Nanobody designs against a YhbY family RNA-binding protein

The starting design is a 118-residue nanobody (VHH) that sits against helices and loops of a YhbY family RNA-binding protein from a Clostridiales bacterium.

Target sequence: MELKGKQRAYLRSLANNLDTILYVGKDGITDNIIREANDLLDKRELIKCAVQQNAPLSAKEAIIELCDRTSASPVQTIGRRFTIYRQNEEEPVITLP

Starting design: QVQLQESGGGLVQAGGSLRLSCAASGTSLSLYTMGWYRQAPGKERELVAGIPIDGGTFYADSVKSRFTISRDNAKNTVYLQMNSLKPEDTAVYYCAALRLNPPPKTYWGQGTQVTVSS

A model of the two together, with the target as the first chain:
């Protein structure tokens, strides 16, 4: 789902206080990372991620690939960190503007 | 156990003002992203204004510049100042407290009716 500008701005404001909970390491975006991301998105809807220094791709590249593979929406990239969003349609927690 | 109690709703003429209050008990509001939502008959609930933990503010386009959300941590209360009210602002207004750290959860108040007559 493509986010509107105000929706992305709202999600960025929520993300400011989130801890990073998903790390992309030397092996890049593996099937295990995709599985973990899907589980986290189902539970939390909005997650902050990071690429580690030894990762083979940038945060900008990682957010595109991970969102494509999980059907998540990109929210923000800052340095090595990136934030993605996917609504849990069965039990939504976040209401978008 | 978080409990939210809204107050300040009522009937007001177009162009008038109301101030909604949301008092919390069972926790400190400083730990939550707080928001005001509204639901008119036959419509989905929509976010009107939000105030995340770190103090930024967000407003729906339909209320921007007319509504102001604020937080008083000493009183554990969130406010919505509503100015220049229009008939289309008529709705039940809900206060909500959102936590995204596990377990993610939204706590809702019972709602307060706002009716704007033309």
């Amino acid at each position: 789902m493509e986010l509107k500008g105000k929706q992305r701005a709202y999600l960025r404001s929520l993300a400011n206080n989130l801890d990073t909970i998903l790390y992309v390491g030397k092996d890049g975006i593996t099937d295990n990372i995709i599985r973990e991301a899907n589980d986290l998105l189902d539970k939390r809807e909005l997650i902050k991620c990071a690429v580690q220094q030894n990762a083979p791709l940038s945060a900008k590249e990682a957010i595109i690939e991970l969102c494509d593979r999980t059907s998540a929406s990109p929210v923000q990239t800052i340095g090595r960190r990136f934030t993605i969003y996917r609504q849990n349609e069965e039990e939504p927690v976040i209401t978008l503007p | 156990q978080v409990q939210l109690q809204e107050s300040g709703g009522g009937l007001v003429q177009a162009g008038g003002s109301l101030r909604l209050s949301c008092a919390a008990s069972g926790t400190s509001l400083s730990l939550y992203t707080m928001g005001w939502y509204r639901q008119a008959p036959g419509k989905e609930r929509e976010l009107v204004a939000g105030i995340p933990i770190d103090g930024g503010t967000f407003y729906a386009d339909s209320v921007k510049s007319r509504f102001t959300i604020s937080r008083d941590n000493a009183k554990n209360t969130v406010y919505l100042q509503m100015n220049s009210l229009k008939p289309e602002d008529t709705a039940v207004y809900y206060c909500a407290a959102l936590r995204l750290n596990p377990p993610p959860k939204t706590y809702w108040g019972q709602g307060t009716q706002v009716t704007v007559s033309s």

All structures and outcomes here are computed from predicted interfaces rather than measured. Numbering runs sequentially along each chain and follows no antibody scheme.

The binder's CDR1 places Thr33 on target Leu14, while CDR2 lies along target Lys6, Tyr10, Ser13, Asn16 and Asn17. CDR3 covers target Leu14, Leu18, Val93 and Ile94 and reaches Arg44. In the framework, Tyr37 meets target Thr95, Leu47 meets Tyr10 and Pro97, and Asp61 forms a salt bridge with Lys6. Each candidate carries binder mutations made on the baseline, the best design so far.

1. p.Pro102Gly comes out ahead in the prediction. In CDR3, the proline rests against target Arg44, whereas glycine hydrogen-bonds to it through the backbone. Neighbouring binder Asn101 gains contact with target Asp19, including a hydrogen bond to its backbone. Added flexibility may let the loop settle, apparently outweighing a new like-charge approach between binder Lys64 and target Lys6. This candidate becomes the baseline.

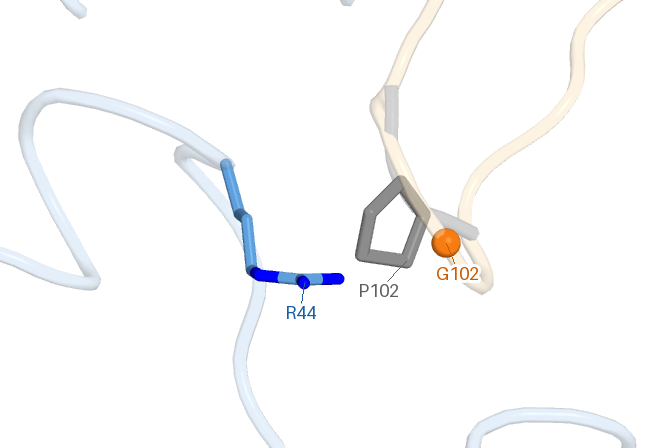
Close-up of p.Pro102Gly, with the old side chain in gray, the new residue in orange and target Arg44 in blue. Dashes in these pictures mark polar contacts in a single prediction; the text goes by what most predictions agree on, which may be fewer bonds.

2. p.Pro104Asp is strongly disfavored by the calculation. This CDR3 proline lies against target Arg44 and Val93, but aspartate finds no lasting partner, despite the nearby positive charge. Binder Gly102 loses its bond to Arg44, and binder Leu98 leaves target Leu14. The site probably suits a nonpolar group better than a carboxylate, which is costly to remove from water.

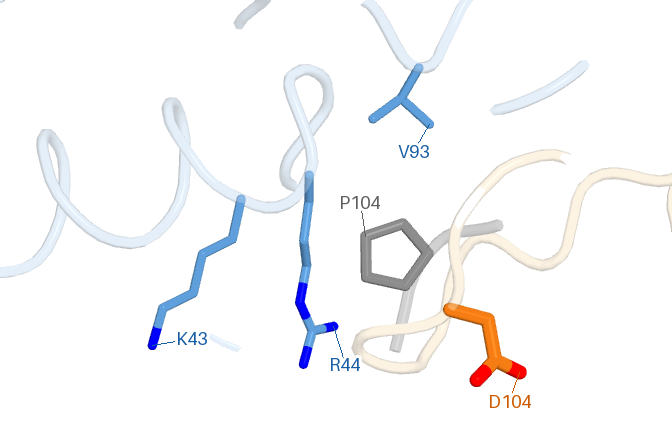
Close-up of p.Pro104Asp with target Lys43, Arg44 and Val93.

3. p.Leu29Ser + p.Asn101Pro is expected to reduce affinity. Position 29 in CDR1 has no stable target contact with either residue. In CDR3, Asn101 hydrogen-bonds to the backbone of target Asn17 and Asp19 and rests on Leu18 and Asp19, while proline only grazes Leu18. Losing the amide is the likelier cause, although the mutations are not tested separately.

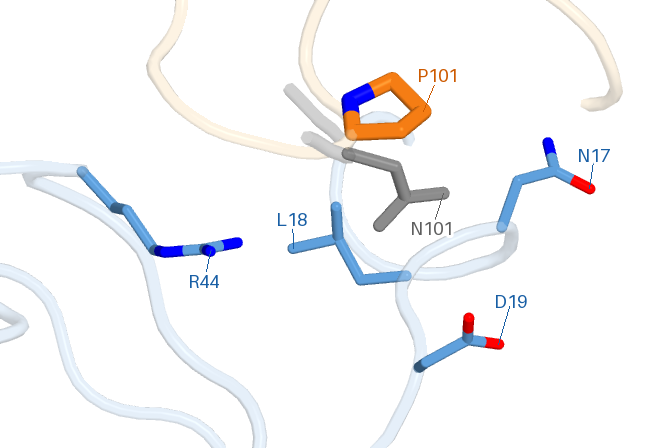
The p.Asn101Pro site beside target Asn17, Leu18, Asp19 and Arg44.

4. With p.Leu100Val + p.Pro104Gln, the design is far less likely to bind, by the model. In the baseline, CDR3 Leu100 contacts target Leu14, Leu18 and Ile94 and bonds through its backbone to Arg44, while Pro104 meets Arg44 and Val93. The candidate cannot be placed reliably, so its contacts are unknown. Shortening one hydrophobic side chain and making the other polar could each contribute.

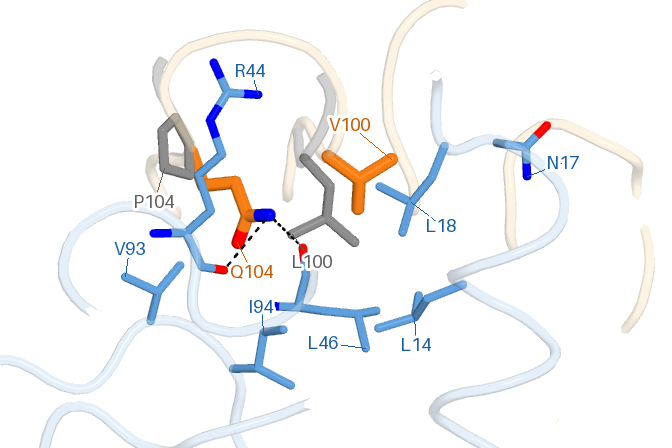
Close-up of p.Leu100Val + p.Pro104Gln, with target residues including Leu14, Leu18, Arg44, Val93 and Ile94.

5. p.Leu100Met leaves the prediction about level. Methionine keeps target Ile94 and reaches Leu46, giving up Leu14, Leu18 and the backbone bond to Arg44. A long, flexible hydrophobic side chain seems able to use this patch in a different but comparable way. The baseline keeps leucine.

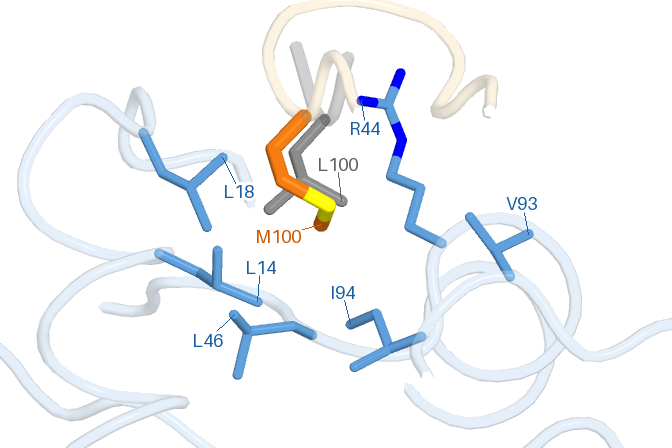
The p.Leu100Met site among target Leu14, Leu18, Arg44, Leu46, Val93 and Ile94.

6. p.Asp54Tyr is predicted to destabilize the complex. In this baseline, the CDR2 aspartate only brushes target Asn16 and Asn17. Tyrosine leans on Asn17 and forms a backbone hydrogen bond to it, so the contacts do not explain the setback. A small polar residue may simply suit this polar edge better than an aromatic ring.

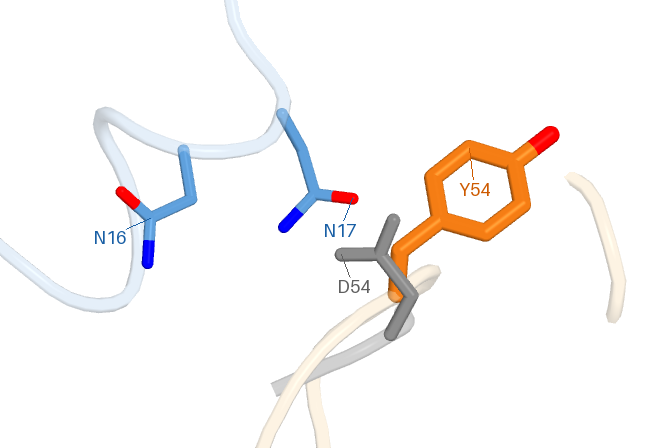
Close-up of p.Asp54Tyr with target Asn16 and Asn17.

7. p.Gly102Arg comes out behind in the prediction. Glycine's backbone hydrogen bond to target Arg44 gives way to a glancing contact. Arginine restricts the backbone more than glycine does and brings a positive charge near another, and either could be responsible. Relief of the like-charge approach between binder Lys64 and target Lys6 does not compensate.

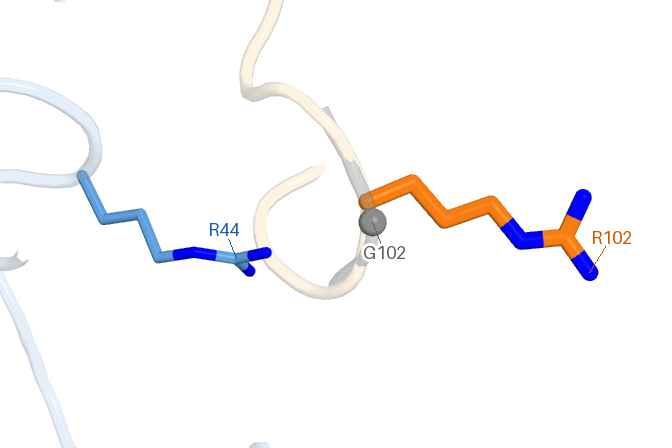
The p.Gly102Arg site beside target Arg44.

8. p.Pro104Ala + p.Thr106Met is expected to enhance affinity. Ala104 keeps the contacts with target Arg44 and Val93 and adds a backbone-to-backbone hydrogen bond with Lys43, plausibly because alanine has the amide hydrogen that proline lacks. Further along CDR3, Met106 replaces threonine's bond to the Val93 backbone with packing against that residue. Binder Leu98 gains target Ile94, while binder Leu100 loses Leu18. Neither mutation can be credited alone, and both enter the baseline.

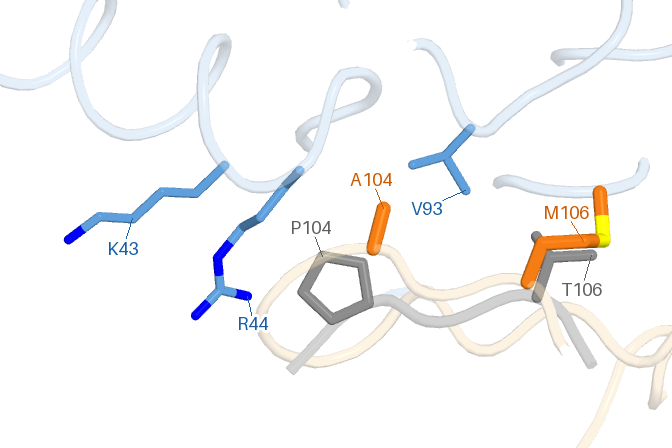
Close-up of p.Pro104Ala + p.Thr106Met with target Lys43, Arg44 and Val93.

9. p.Gly102Pro makes the design much less likely to bind, by the model. Glycine now has only slight contact with target Arg44, yet restoring the original proline leaves no dependable bound arrangement. This suggests that glycine matters more for the loop shapes it allows than for any direct contact, perhaps especially alongside Ala104 and Met106.

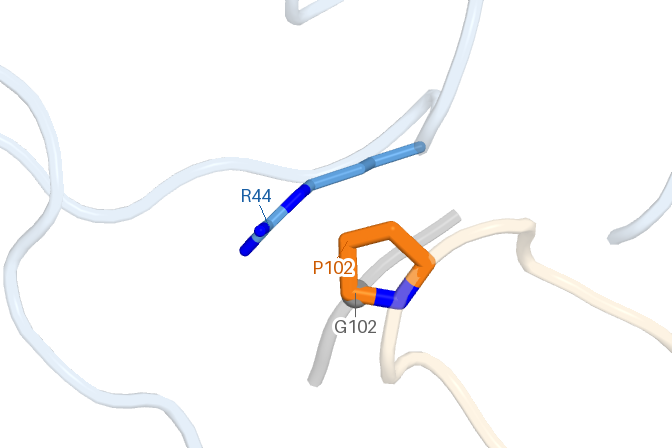
The p.Gly102Pro site beside target Arg44.

10. p.Pro103Val makes little difference to predicted affinity. This CDR3 proline skims target Lys43 and Arg44, and valine settles more firmly against Lys43. The proline ring appears dispensable when a branched nonpolar side chain replaces it, but the closer contact brings no clear gain. Pro103 stays.

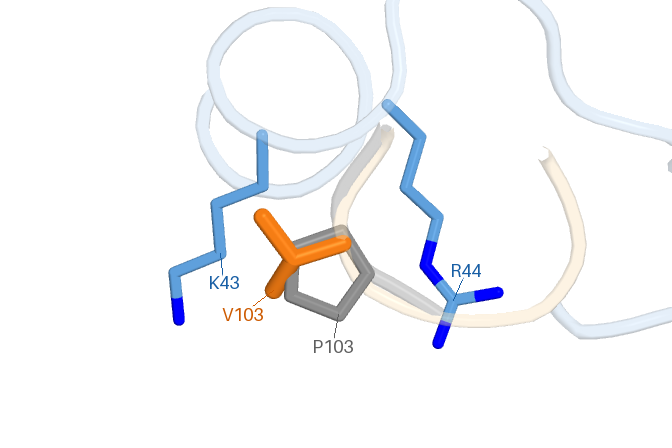
Close-up of p.Pro103Val with target Lys43 and Arg44.

11. p.Lys105Tyr is neither favored nor disfavored by the calculation. Both residues make only marginal contact with target Val93, suggesting that this CDR3 side chain contributes little to the interface. Binder Asp54 loses a hydrogen bond to target Asn16 at no evident cost. The baseline is unchanged.

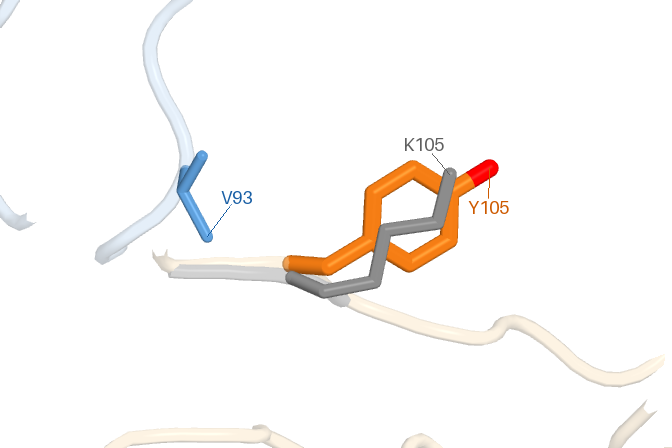
The p.Lys105Tyr site beside target Val93.

12. p.Tyr59Phe + p.Ala104Val comes out roughly even in the prediction. Position 59 in CDR2 has no persistent contact in either design. Val104 preserves the backbone bond with target Lys43 and extends alanine's contacts to Glu45 and Ile94. However, binder Leu100 loses target Ile94 and binder Met106 loses Val93, so the extra bulk may just redistribute the packing. Neither mutation is kept.

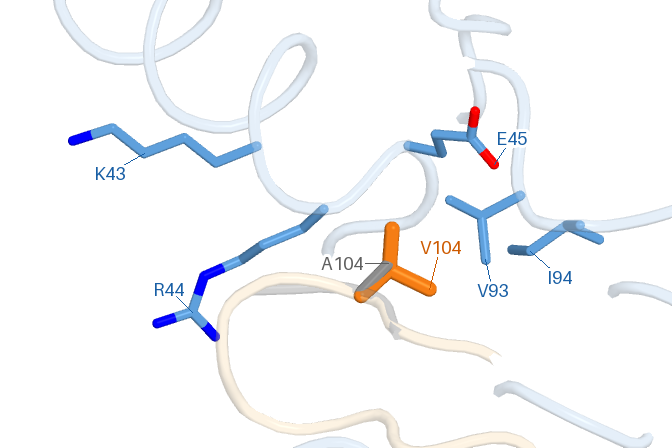
Close-up of p.Ala104Val with target Lys43, Arg44, Glu45, Val93 and Ile94.

13. p.Asn101Leu + p.Gly102Gln is predicted to destabilize the complex severely. Leucine cannot reproduce asparagine's side-chain hydrogen bonds to the backbone of target Asn17 and Asp19, and only grazes Arg44. Gln102 makes more contact than glycine, resting on target Lys43 and bonding to Arg44. Those gains apparently cannot offset the loss of the asparagine anchor, of glycine's flexibility, or of both.

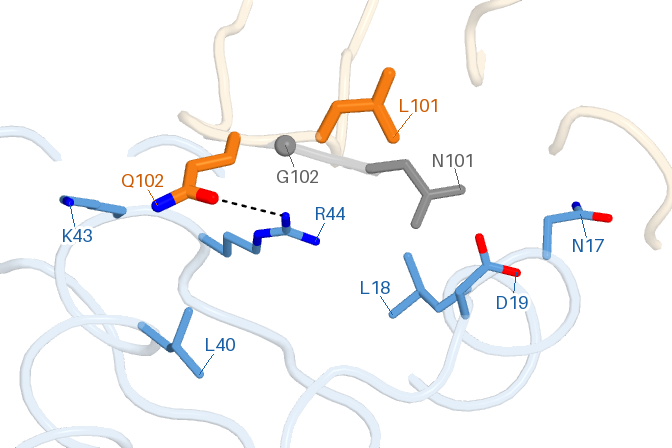
Close-up of p.Asn101Leu + p.Gly102Gln with target Asn17, Leu18, Asp19, Leu40, Lys43 and Arg44.

14. p.Pro103Ser falls far behind in the prediction. Proline's light contact with target Lys43 and Arg44 disappears, binder Ala104 loses its backbone bond with Lys43, and binder Leu98 leaves target Ile94. Since valine is tolerated here, the loop may need a nonpolar residue that restrains its backbone, a role that small, polar serine fills poorly.

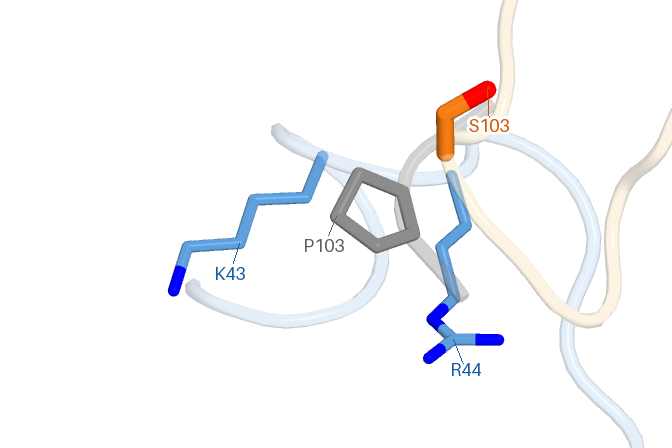
The p.Pro103Ser site beside target Lys43 and Arg44.

15. p.Thr33Asn is favored by the calculation. Both threonine and asparagine at this CDR1 position rest against target Leu14. Binder Pro52 now reaches Leu14 too, while binder Asp54 loses its bond to target Asn16. A small adjustment of CDR2 around Leu14 may help, though the contacts offer no firm explanation. The mutation joins the baseline.

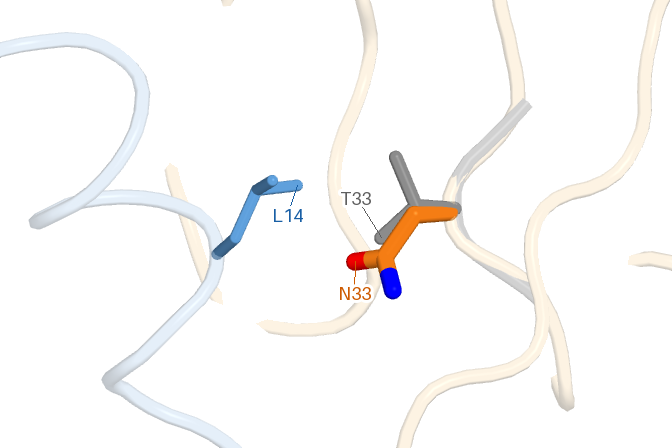
Close-up of p.Thr33Asn with target Leu14.

16. p.Gly102Asn + p.Met106Gln is expected to reduce affinity sharply. Asn102 trades glycine's faint contact with target Arg44 for packing against Lys43. Gln106 only skims target Val93, Ile94 and Thr95, where methionine sits against Val93. Binder Asn101 loses target Leu18 and its bond to Asn17, and binder Pro52 loses Leu14. A reshaped loop and weaker hydrophobic contact are both plausible causes, and this pair cannot separate them.

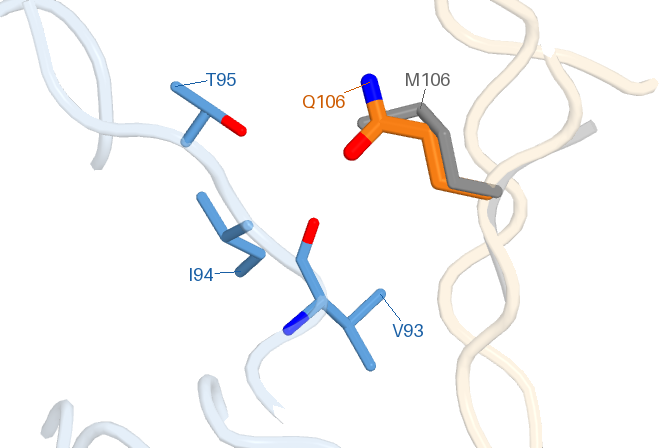
The p.Met106Gln site beside target Val93, Ile94 and Thr95.

The best design overall is candidate 15, which carries p.Thr33Asn + p.Pro102Gly + p.Pro104Ala + p.Thr106Met. It comes out far ahead of the starting design in the prediction, and its interface is modelled with confidence.

Final design: QVQLQESGGGLVQAGGSLRLSCAASGTSLSLYNMGWYRQAPGKERELVAGIPIDGGTFYADSVKSRFTISRDNAKNTVYLQMNSLKPEDTAVYYCAALRLNGPAKMYWGQGTQVTVSS

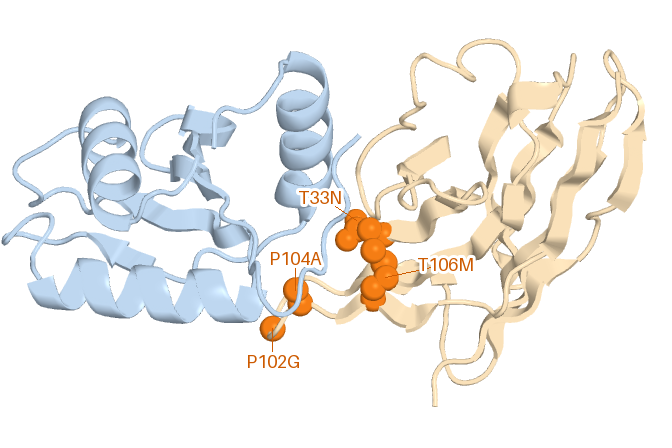
The whole final complex, with the target in pale blue, the binder in pale orange and side chains that differ from the start as orange spheres.

Against this target, the predictions favor hydrophobic cover for Leu14, Val93 and Ile94. Binder Leu98, Leu100 and Met106 supply it, with methionine an equal alternative at 100. Binder Asn33, preferred to threonine, joins Pro52 around target Leu14. On the other side of the interface, binder Tyr37, Leu47 and Phe58 cover target Tyr10, Thr95 and Pro97 between them, and binder Asp61 pairs with target Lys6, although no candidate tests those four positions.

The calculation also favors a CDR3 that can hydrogen-bond to the target's backbone. That means asparagine at 101 to reach target Asn17 and Asp19, flexible glycine at 102, proline or valine at 103, and a small nonpolar alanine or valine at 104 whose backbone pairs with target Lys43. The predictions argue against proline or arginine at 102, serine at 103, aspartate at 104 and tyrosine at 54. Replacing Asn101, shortening Leu100, or placing a polar amide side chain at 102, 104 or 106 also looks unfavorable, though that evidence comes only from paired mutations.